Recognition of a Clp R domain-containing protein by an antibody Fv

The surface covered by this antibody lay mostly on the helices of its target, a Clp R domain-containing protein from Planctomycetaceae. It was largely polar, with amide and charged side chains interspersed with a few hydrophobic ones.

Target sequence: MPLARQVDVMFDQFTDSARQSMQVANREANHNGHQYIGNLHIFIAILDTDPAILDMPGIDLIQLRNTANEIVSTTPSSGIKQTFEHALALNKKYKTDAVDTPHLLLGMLTEPDESVRLLLDRANLDIEQLRMHLLQQLKNR

Starting antibody: VH: EVQLVESGGGLVQPGGSLRLSCAASGFTISKYYMHWVRQAPGKGLEWLGEIEPSKGRTDYADSVKGRFTISADTSKNTAYLQMNSLRAEDTAVYYCARMDKYGDIDGFDYWGQGTLVTVSS VL: DIQMTQSPSSLSASVGDRVTITCRASQDILFWLAWYQQKPGKAPKLLIYSANRLQSGVPSRFSGSGSGTDFTLTISSLQPEDFATYYCQQNKYLQLTFGQGTKVEIK

Predicted starting complex, target first:
């Protein structure tokens, strides 16, 4: 199934903030000459639109954004379908009203593709610490 | 009140140059994408390019790439279109428009009134 | 580049008629499709964004539908102030592109 048709259905289940992030992600993809929206396009978009979600000890947001930008230009993403499936499952599991930016980030961390794994490695991020932080953000929202 | 006001249109000879301004009020252009769109007399709308003022990133239609330059001055809340090597087919009304970056409206929700550029000998 | 093809190029209709304008994209653009109304001597006005979302202040007789490559603008009961030229525009891919326009005239 093309991502386009799945995205149409899922956007009705997204918060305004998540939809904003997807619009920005699409623009990031265009500027990189990519005909797809990948996990790191979404990650960069969330850093632009909702950076506070990653305000935690040990994270330099400027350096993280620079690292993500370097990886997105050279490493394709194939995990976006899994990311959305996990985000929808998290919305159901935690009985939130809609998929929000914490759901999207947790989704890509649940089944990371190569681009996400490279980001975690180069930014020296502990995936379990990051997941725990994002779960708290999800519950606070 | 959100407002966009284009200025700088006029008569110019082929090969000449002209700089258009788009003064914005009621919002901060650094939080939006700013676009230029033209319309030749009796014709449809043609997108020319955009700028993301917060990043200085630009993109252009192939028809004007290399001849037109979009810029922004966030301190003056103004976007610009520098037009060089003008041709008769560049004769049109030139509009600026905005597109929401941080909201969910993914269309041009506000347009200027347009400014006429005539390229003729 | 993504070509946007509108049908029809023009139409004549009476006040009260249901009017349908179609827009076809040469590639899949998801839901990133906007509709604009333009009256002579005026700038375009946004009617519909994201294929089916009504812009604030636009009368509810206007509606949009479709996704992917095929989109429709519907005016459920045409009013005298609705004769204008209508444009679709895709916003999935840079360069952004407009349809060629549909002129709606009153009989």
């Amino acid at each position: 199934m093309p991502l386009a048709r799945q995205v149409d259905v899922m956007f009705d289940q997204f918060t305004d903030s998540a939809r904003q992030s997807m619009q920005v992600a699409n623009r990031e993809a265009n500027h990189n000459g990519h005909q797809y929206i990948g996990n790191l396009h979404i990650f960069i978009a969330i850093l632009d639109t909702d950076p506070a979600i990653l305000d935690m000890p040990g994270i330099d947001l400027i350096q993280l954004r620079n690292t993500a930008n370097e990886i997105v230009s050279t490493t394709p993403s194939s995990g976006i379908k899994q990311t959305f499936e996990h985000a929808l499952a998290l919305n159901k599991k935690y009985k939130t009203d809609a998929v929000d930016t914490p759901h999207l980030l947790l989704g890509m961390l649940t089944e990371p593709d190569e681009s996400v794994r490279l980001l975690l490695d180069r930014a020296n991020l502990d995936i379990e610490q990051l997941r725990m932080h994002l779960l708290q953000q999800l519950k606070n929202r | 009140e959100v407002q966009l006001v284009e200025s700088g249109g006029g008569l110019v000879q082929p090969g000449g140059s002209l700089r258009l301004s788009c003064a914005a009020s009621g919002f901060t252009i650094s939080k939006y994408y700013m676009h230029w769109v033209r319309q030749a007399p009796g014709k449809g709308l043609e997108w020319l390019g955009e700028i993301e003022p917060s990043k200085g990133r630009t993109d252009y239609a192939d028809s004007v790439k290399g001849r037109f330059t979009i810029s922004a001055d966030t301190s003056k809340n103004t976007a610009y279109l520098q037009m060089n090597s003008l041709r008769a087919e560049d004769t049109a009304v030139y509009y600026c428009a905005r597109m929401d970056k941080y909201g969910d409206i993914d269309g041009f929700d506000y347009w200027g009134q347009g400014t006429l550029v005539t390229v003729s000998s | 580049d993504i070509q946007m093809t509108q049908s029809p190029s023009s139409l004549s209709a009476s006040v009260g008629d249901r009017v349908t304008i179609t827009c076809r994209a040469s590639q899949d653009i998801l839901f990133w499709l906007a509709w604009y109304q333009q009256k002579p001597g005026k700038a375009p006005k946004l009617l519909i964004y994201s294929a089916n979302r009504l812009q604030s202040g636009v009368p509810s007789r206007f509606s949009g539908s479709g996704s992917g490559t095929d989109f429709t603008l519907t005016i459920s009961s045409l009013q005298p102030e609705d004769f204008a030229t209508y444009y679709c525009q895709q916003n999935k891919y840079l360069q952004l592109t407009f349809g060629q326009g549909t002129k709606v005239e009153i009989k």

Antibody residues carry the prefix VH or VL, and residues without a prefix belong to the target. Numbering runs sequentially along each chain rather than by an antibody scheme. All structures were predicted by computer, and every outcome was calculated from the modelled interface rather than measured.

In the starting model, VH E50 formed a salt bridge with R27, against which VH Y33 also rested, while VL F31 and VL W32 covered F11 and I37, respectively. Each design was made from, and compared with, the best one up to that point, called the parent sequence.

Design 1. The model suggested that VL N91L had little effect on recognition of the target. In CDR-L3, the asparagine had hydrogen-bonded to R27, whereas the leucine made a backbone hydrogen bond with N26, and VL R53 stopped packing against R19. The gains and losses may have offset one another. The mutation was not kept.

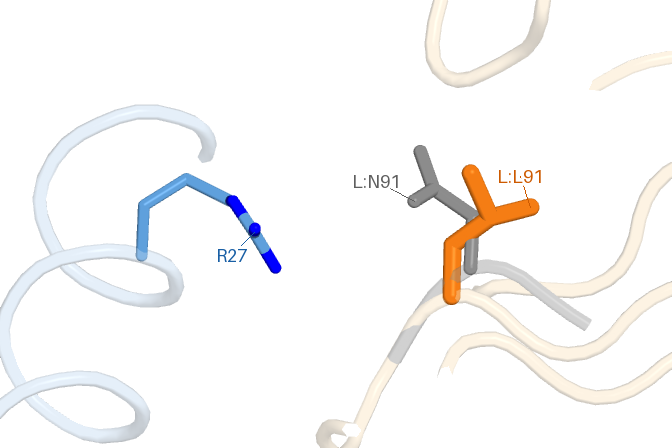
VL N91L beside R27, with the old side chain in gray, the new one in orange and the target in blue. Dashes in these pictures mark polar contacts in a single prediction; the description keeps to bonds found in a majority of the models.

Design 2. The mutations were VH D100N and VH Y102L, both in CDR-H3, and the predicted hold on the target was tighter. VH position 100 lost its charge and its backbone hydrogen bond with Q23. The leucine preserved the tyrosine's backbone hydrogen bond with Q20 and its packing against T49, so neither required an aromatic ring. These contacts did not explain the gain, and neither mutation could be credited alone. Both entered the parent sequence.

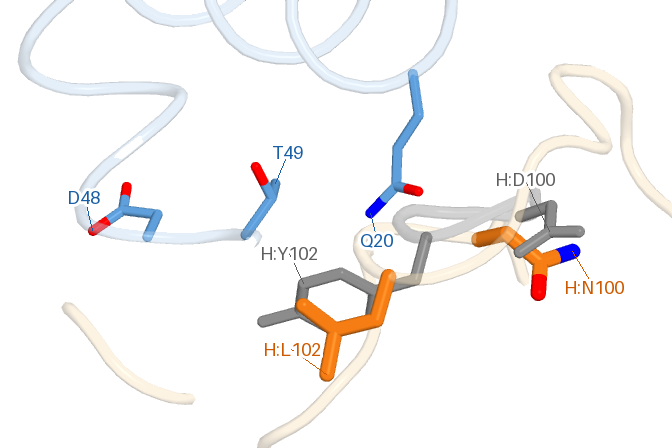
VH D100N and VH Y102L with Q20, D48 and T49.

Design 3. The antibody with VH L102W and VH G103I was expected to bind far less avidly than the parent sequence. The tryptophan lay against D48 and T49, and the backbone hydrogen bond with Q20 passed to the isoleucine. VH N100 gained a backbone bond with Q23, but VL S50 lost its bond with R19. Two adjacent bulky residues may have strained the fit of CDR-H3. Both were discarded.

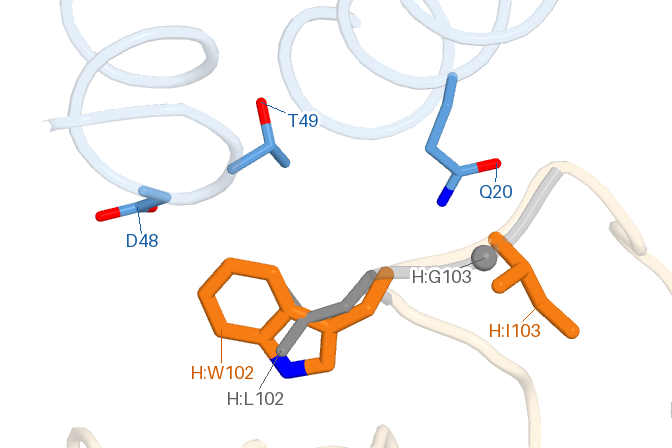
VH L102W and VH G103I with Q20, D48 and T49.

Design 4. With VL F31V in place, the antibody appeared to match the parent sequence in predicted binding. This CDR-L1 residue exchanged packing on F11 for packing on D8, and the hydrogen bond between VL S50 and R19 disappeared. The aromatic pairing thus seemed dispensable, but valine offered no advantage and the phenylalanine stayed.

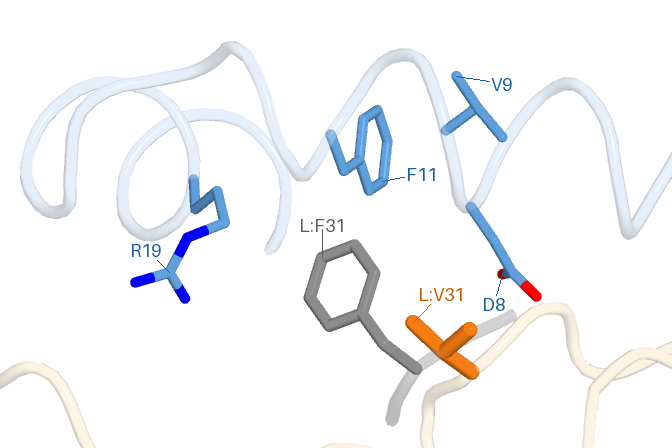
VL F31V with D8, V9, F11 and R19.

Design 5. VL W32F yielded an antibody computed to grip the target more firmly. The smaller CDR-L1 ring met the same residues as the tryptophan: M22, Q23, N26 and I37. The antibody shifted, however, so that VH Y33 packed against H31, VH R57 hydrogen-bonded to it, and VH L102 reached V24. VH E52 drew away from the like charges of E28 and D48, while VH K55 lost its salt bridge with E28. A more compact ring probably let the whole Fv settle differently. The mutation was carried forward.

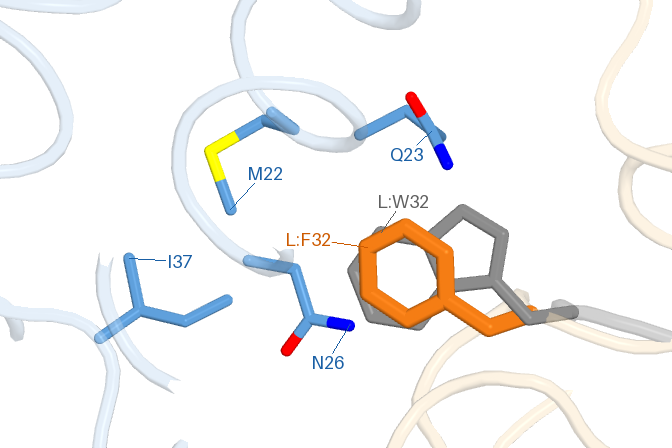
VL W32F with M22, Q23, N26 and I37.

Design 6. The model suggested that VH G103D together with VH D106P hindered recognition. The new aspartate only grazed Q20, as the glycine had, and the proline maintained the packing on Q23. With contacts so similar, the cost may have lain in restricting the CDR-H3 backbone. The parent sequence stood.

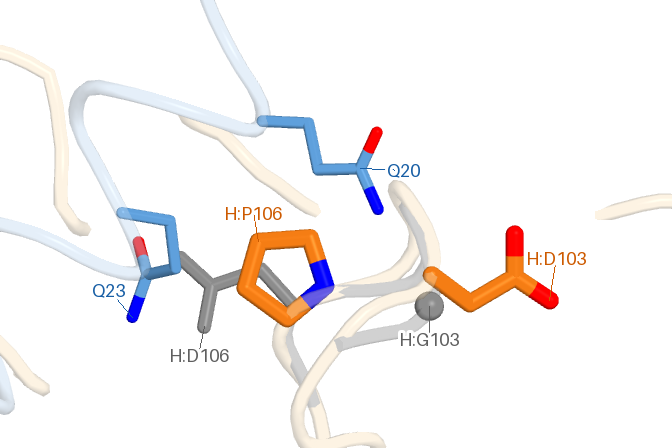
VH G103D and VH D106P with Q20 and Q23.

Design 7. The mutation was VH G103P, and the predicted hold was far looser. The glycine had made only marginal contact with Q20, yet with proline the antibody could not be placed reliably on the target. Proline restricts backbone rotation and lacks an amide hydrogen, so it plausibly disrupted the shape of CDR-H3. It was rejected.

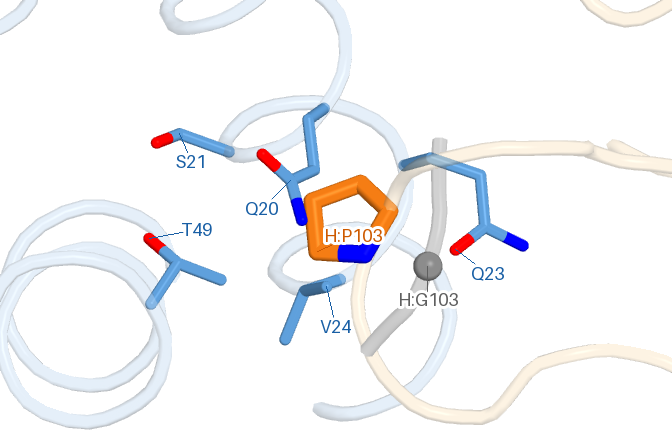
VH G103P laid onto the pose of the parent sequence, with Q20, S21, Q23, V24 and T49.

Design 8. The antibody with VL L94Y was expected to bind less avidly. The CDR-L3 leucine had rested on N30, and the larger tyrosine reached R27 as well. Salt bridges formed from VH K55 to E28 and D48 and from VH R57 to E28, but the contacts with H31 and V24 gained in design 5 vanished. That arrangement was apparently worth more than the added charge pairs, and the leucine was retained.

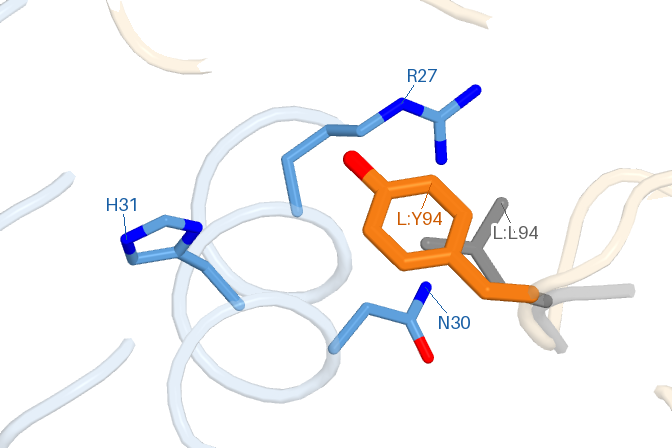
VL L94Y with R27, N30 and H31.

Design 9. With VH D104N and VL Y93F in place, the modelled antibody appeared to outbind the parent sequence. In CDR-H3, the aspartate had skimmed Q20, and the asparagine also approached D16. In CDR-L3, the tyrosine's packing on Q35 gave way to glancing contact with N30 and Q35. Removing a negative charge near D16 may have eased repulsion, although neither mutation was tested separately. Both joined the parent sequence.

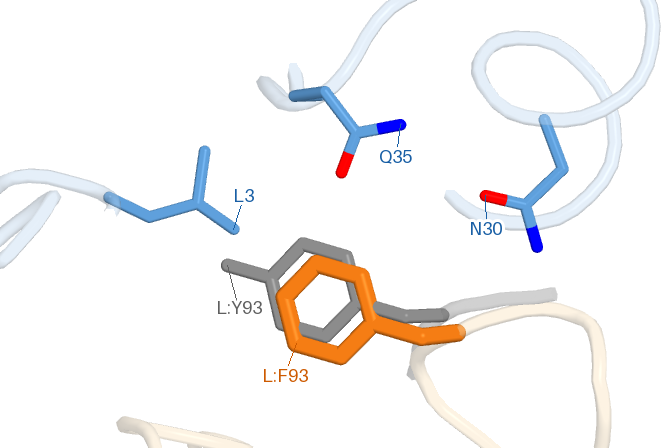
VL Y93F with L3, N30 and Q35.

Design 10. VH Y33P and VH L102Y yielded an antibody predicted to grip less firmly. The CDR-H1 proline still met R27 but no longer H31, and the restored CDR-H3 tyrosine lacked the leucine's backbone bond with Q20 and packing on V24. New polar links, from VH E52 to R27 and H31 and from VH K55 to E28, seemingly failed to compensate. Neither mutation was kept.

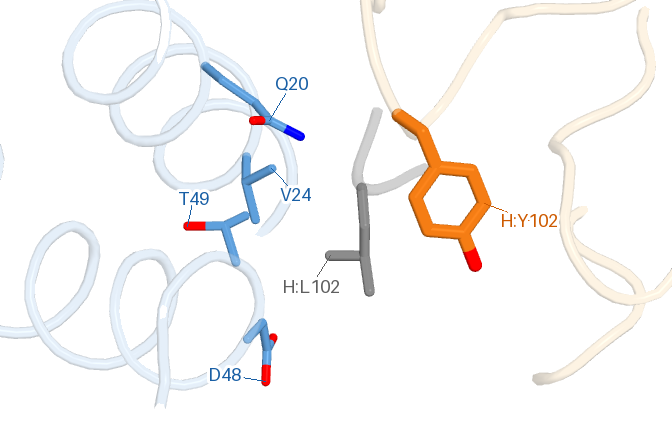
VH L102Y with Q20, V24, D48 and T49.

Design 11. The model suggested that VH Y33F combined with VL L30D greatly hindered recognition. Without its hydroxyl, the VH ring kept R27 but lost H31. The CDR-L1 leucine had brushed V7, F11 and I37, whereas the aspartate found no stable partner. The lost packing, a charge beside a hydrophobic patch, or both could have been responsible. The pair was dropped.

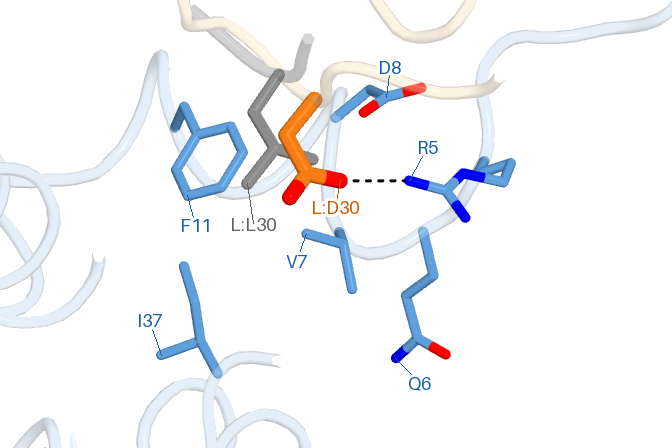
VL L30D with R5, Q6, V7, D8, F11 and I37.

Design 12. The mutations were VL S50D and VL K92H, and the computed hold was looser. The CDR-L2 aspartate traded the serine's backbone bond with R19 for a hydrogen bond to Q23. The CDR-L3 histidine kept the lysine's backbone bonds with N26 and N30, adding another bond to N26 and packing on I37. Its loop neighbors also gained contacts, but VH L102 left V24, so local gains may have compromised the fit elsewhere. The parent sequence was unchanged.

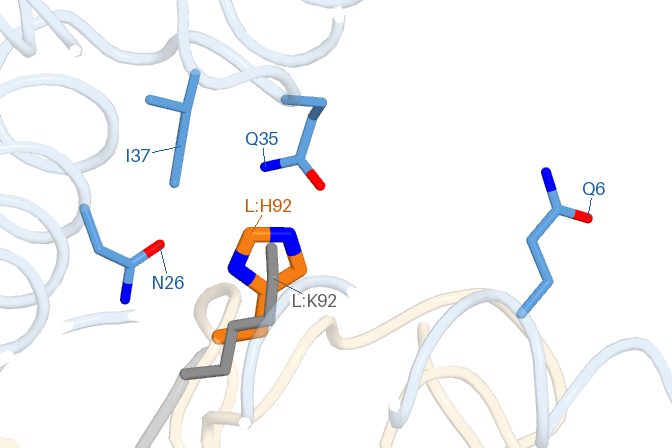
VL K92H with Q6, N26, Q35 and I37.

Design 13. The antibody with VH G103A was expected to bind less avidly. Glycine had lightly touched Q20 and Q23, and alanine brushed only Q20. That a single methyl group was costly suggested, along with the earlier substitutions here, that CDR-H3 needed glycine's small size or backbone freedom. The glycine remained.

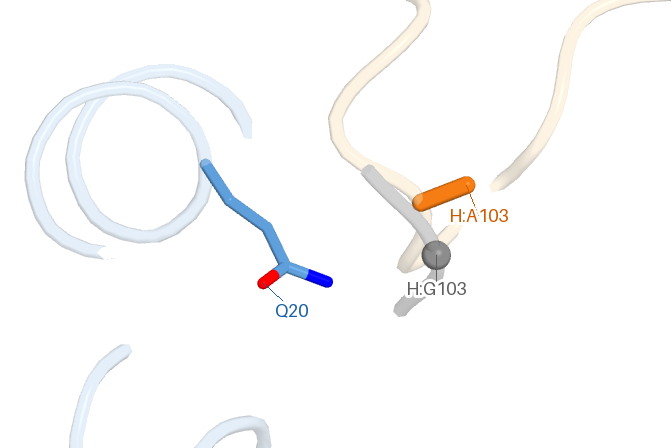
VH G103A with Q20.

Design 14. With VL Q27R and VL K92L in place, the antibody appeared to fall far short of the parent sequence in predicted binding. The CDR-L1 glutamine had made no lasting contact, while the CDR-L3 lysine had formed backbone bonds with N26 and N30. No trustworthy binding geometry emerged, so contacts could not explain the loss or assign it to either mutation. Both were set aside.

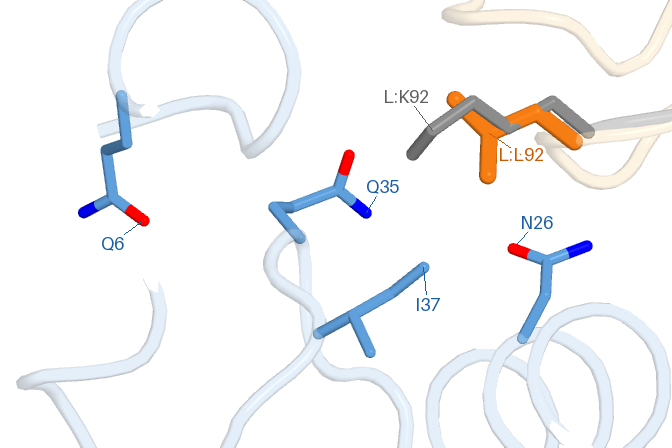
VL K92L with Q6, N26, Q35 and I37.

The best overall was design 9, which carried VH D100N, VH Y102L, VH D104N, VL W32F and VL Y93F. Its interface was modelled with confidence, and its predicted binding was far better than that of the starting antibody.

Final antibody: VH: EVQLVESGGGLVQPGGSLRLSCAASGFTISKYYMHWVRQAPGKGLEWLGEIEPSKGRTDYADSVKGRFTISADTSKNTAYLQMNSLRAEDTAVYYCARMNKLGNIDGFDYWGQGTLVTVSS VL: DIQMTQSPSSLSASVGDRVTITCRASQDILFFLAWYQQKPGKAPKLLIYSANRLQSGVPSRFSGSGSGTDFTLTISSLQPEDFATYYCQQNKFLQLTFGQGTKVEIK

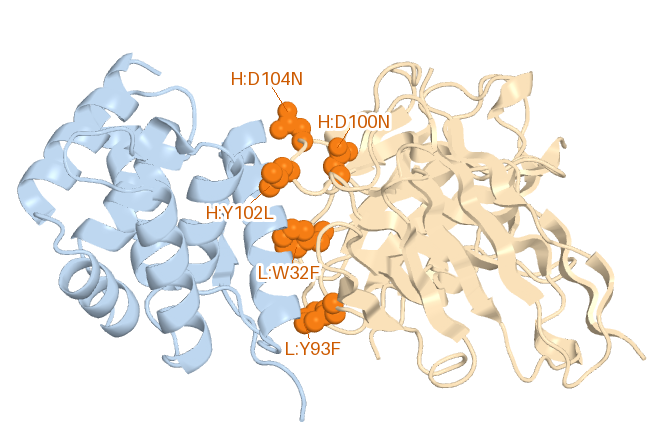
The final complex, with the target in pale blue, the antibody in pale orange and the side chains that differ from the start as orange spheres.

On VH, the predictions favored an interface with tyrosine at position 33 spanning R27 and H31, glutamate at 50 paired with R27, and arginine at 57 bonded to H31, although the last two were never varied. In CDR-H3 they favored leucine at 102 against Q20 and V24, glycine at 103 and, as parts of paired mutations, neutral amides at 100 and 104.

On VL, they favored a compact aromatic ring at position 32 against M22, Q23, N26 and I37, and leucine over tyrosine at 94. Serine at 50 and lysine at 92 supplied backbone hydrogen bonds, while position 31 tolerated valine. They argued against replacing VH G103 and, less certainly, against altering VH Y33 or VL K92 or placing an acid at VL position 30. Extra salt bridges and hydrogen bonds brought no predicted benefit in designs that gave up packing on V24 or H31.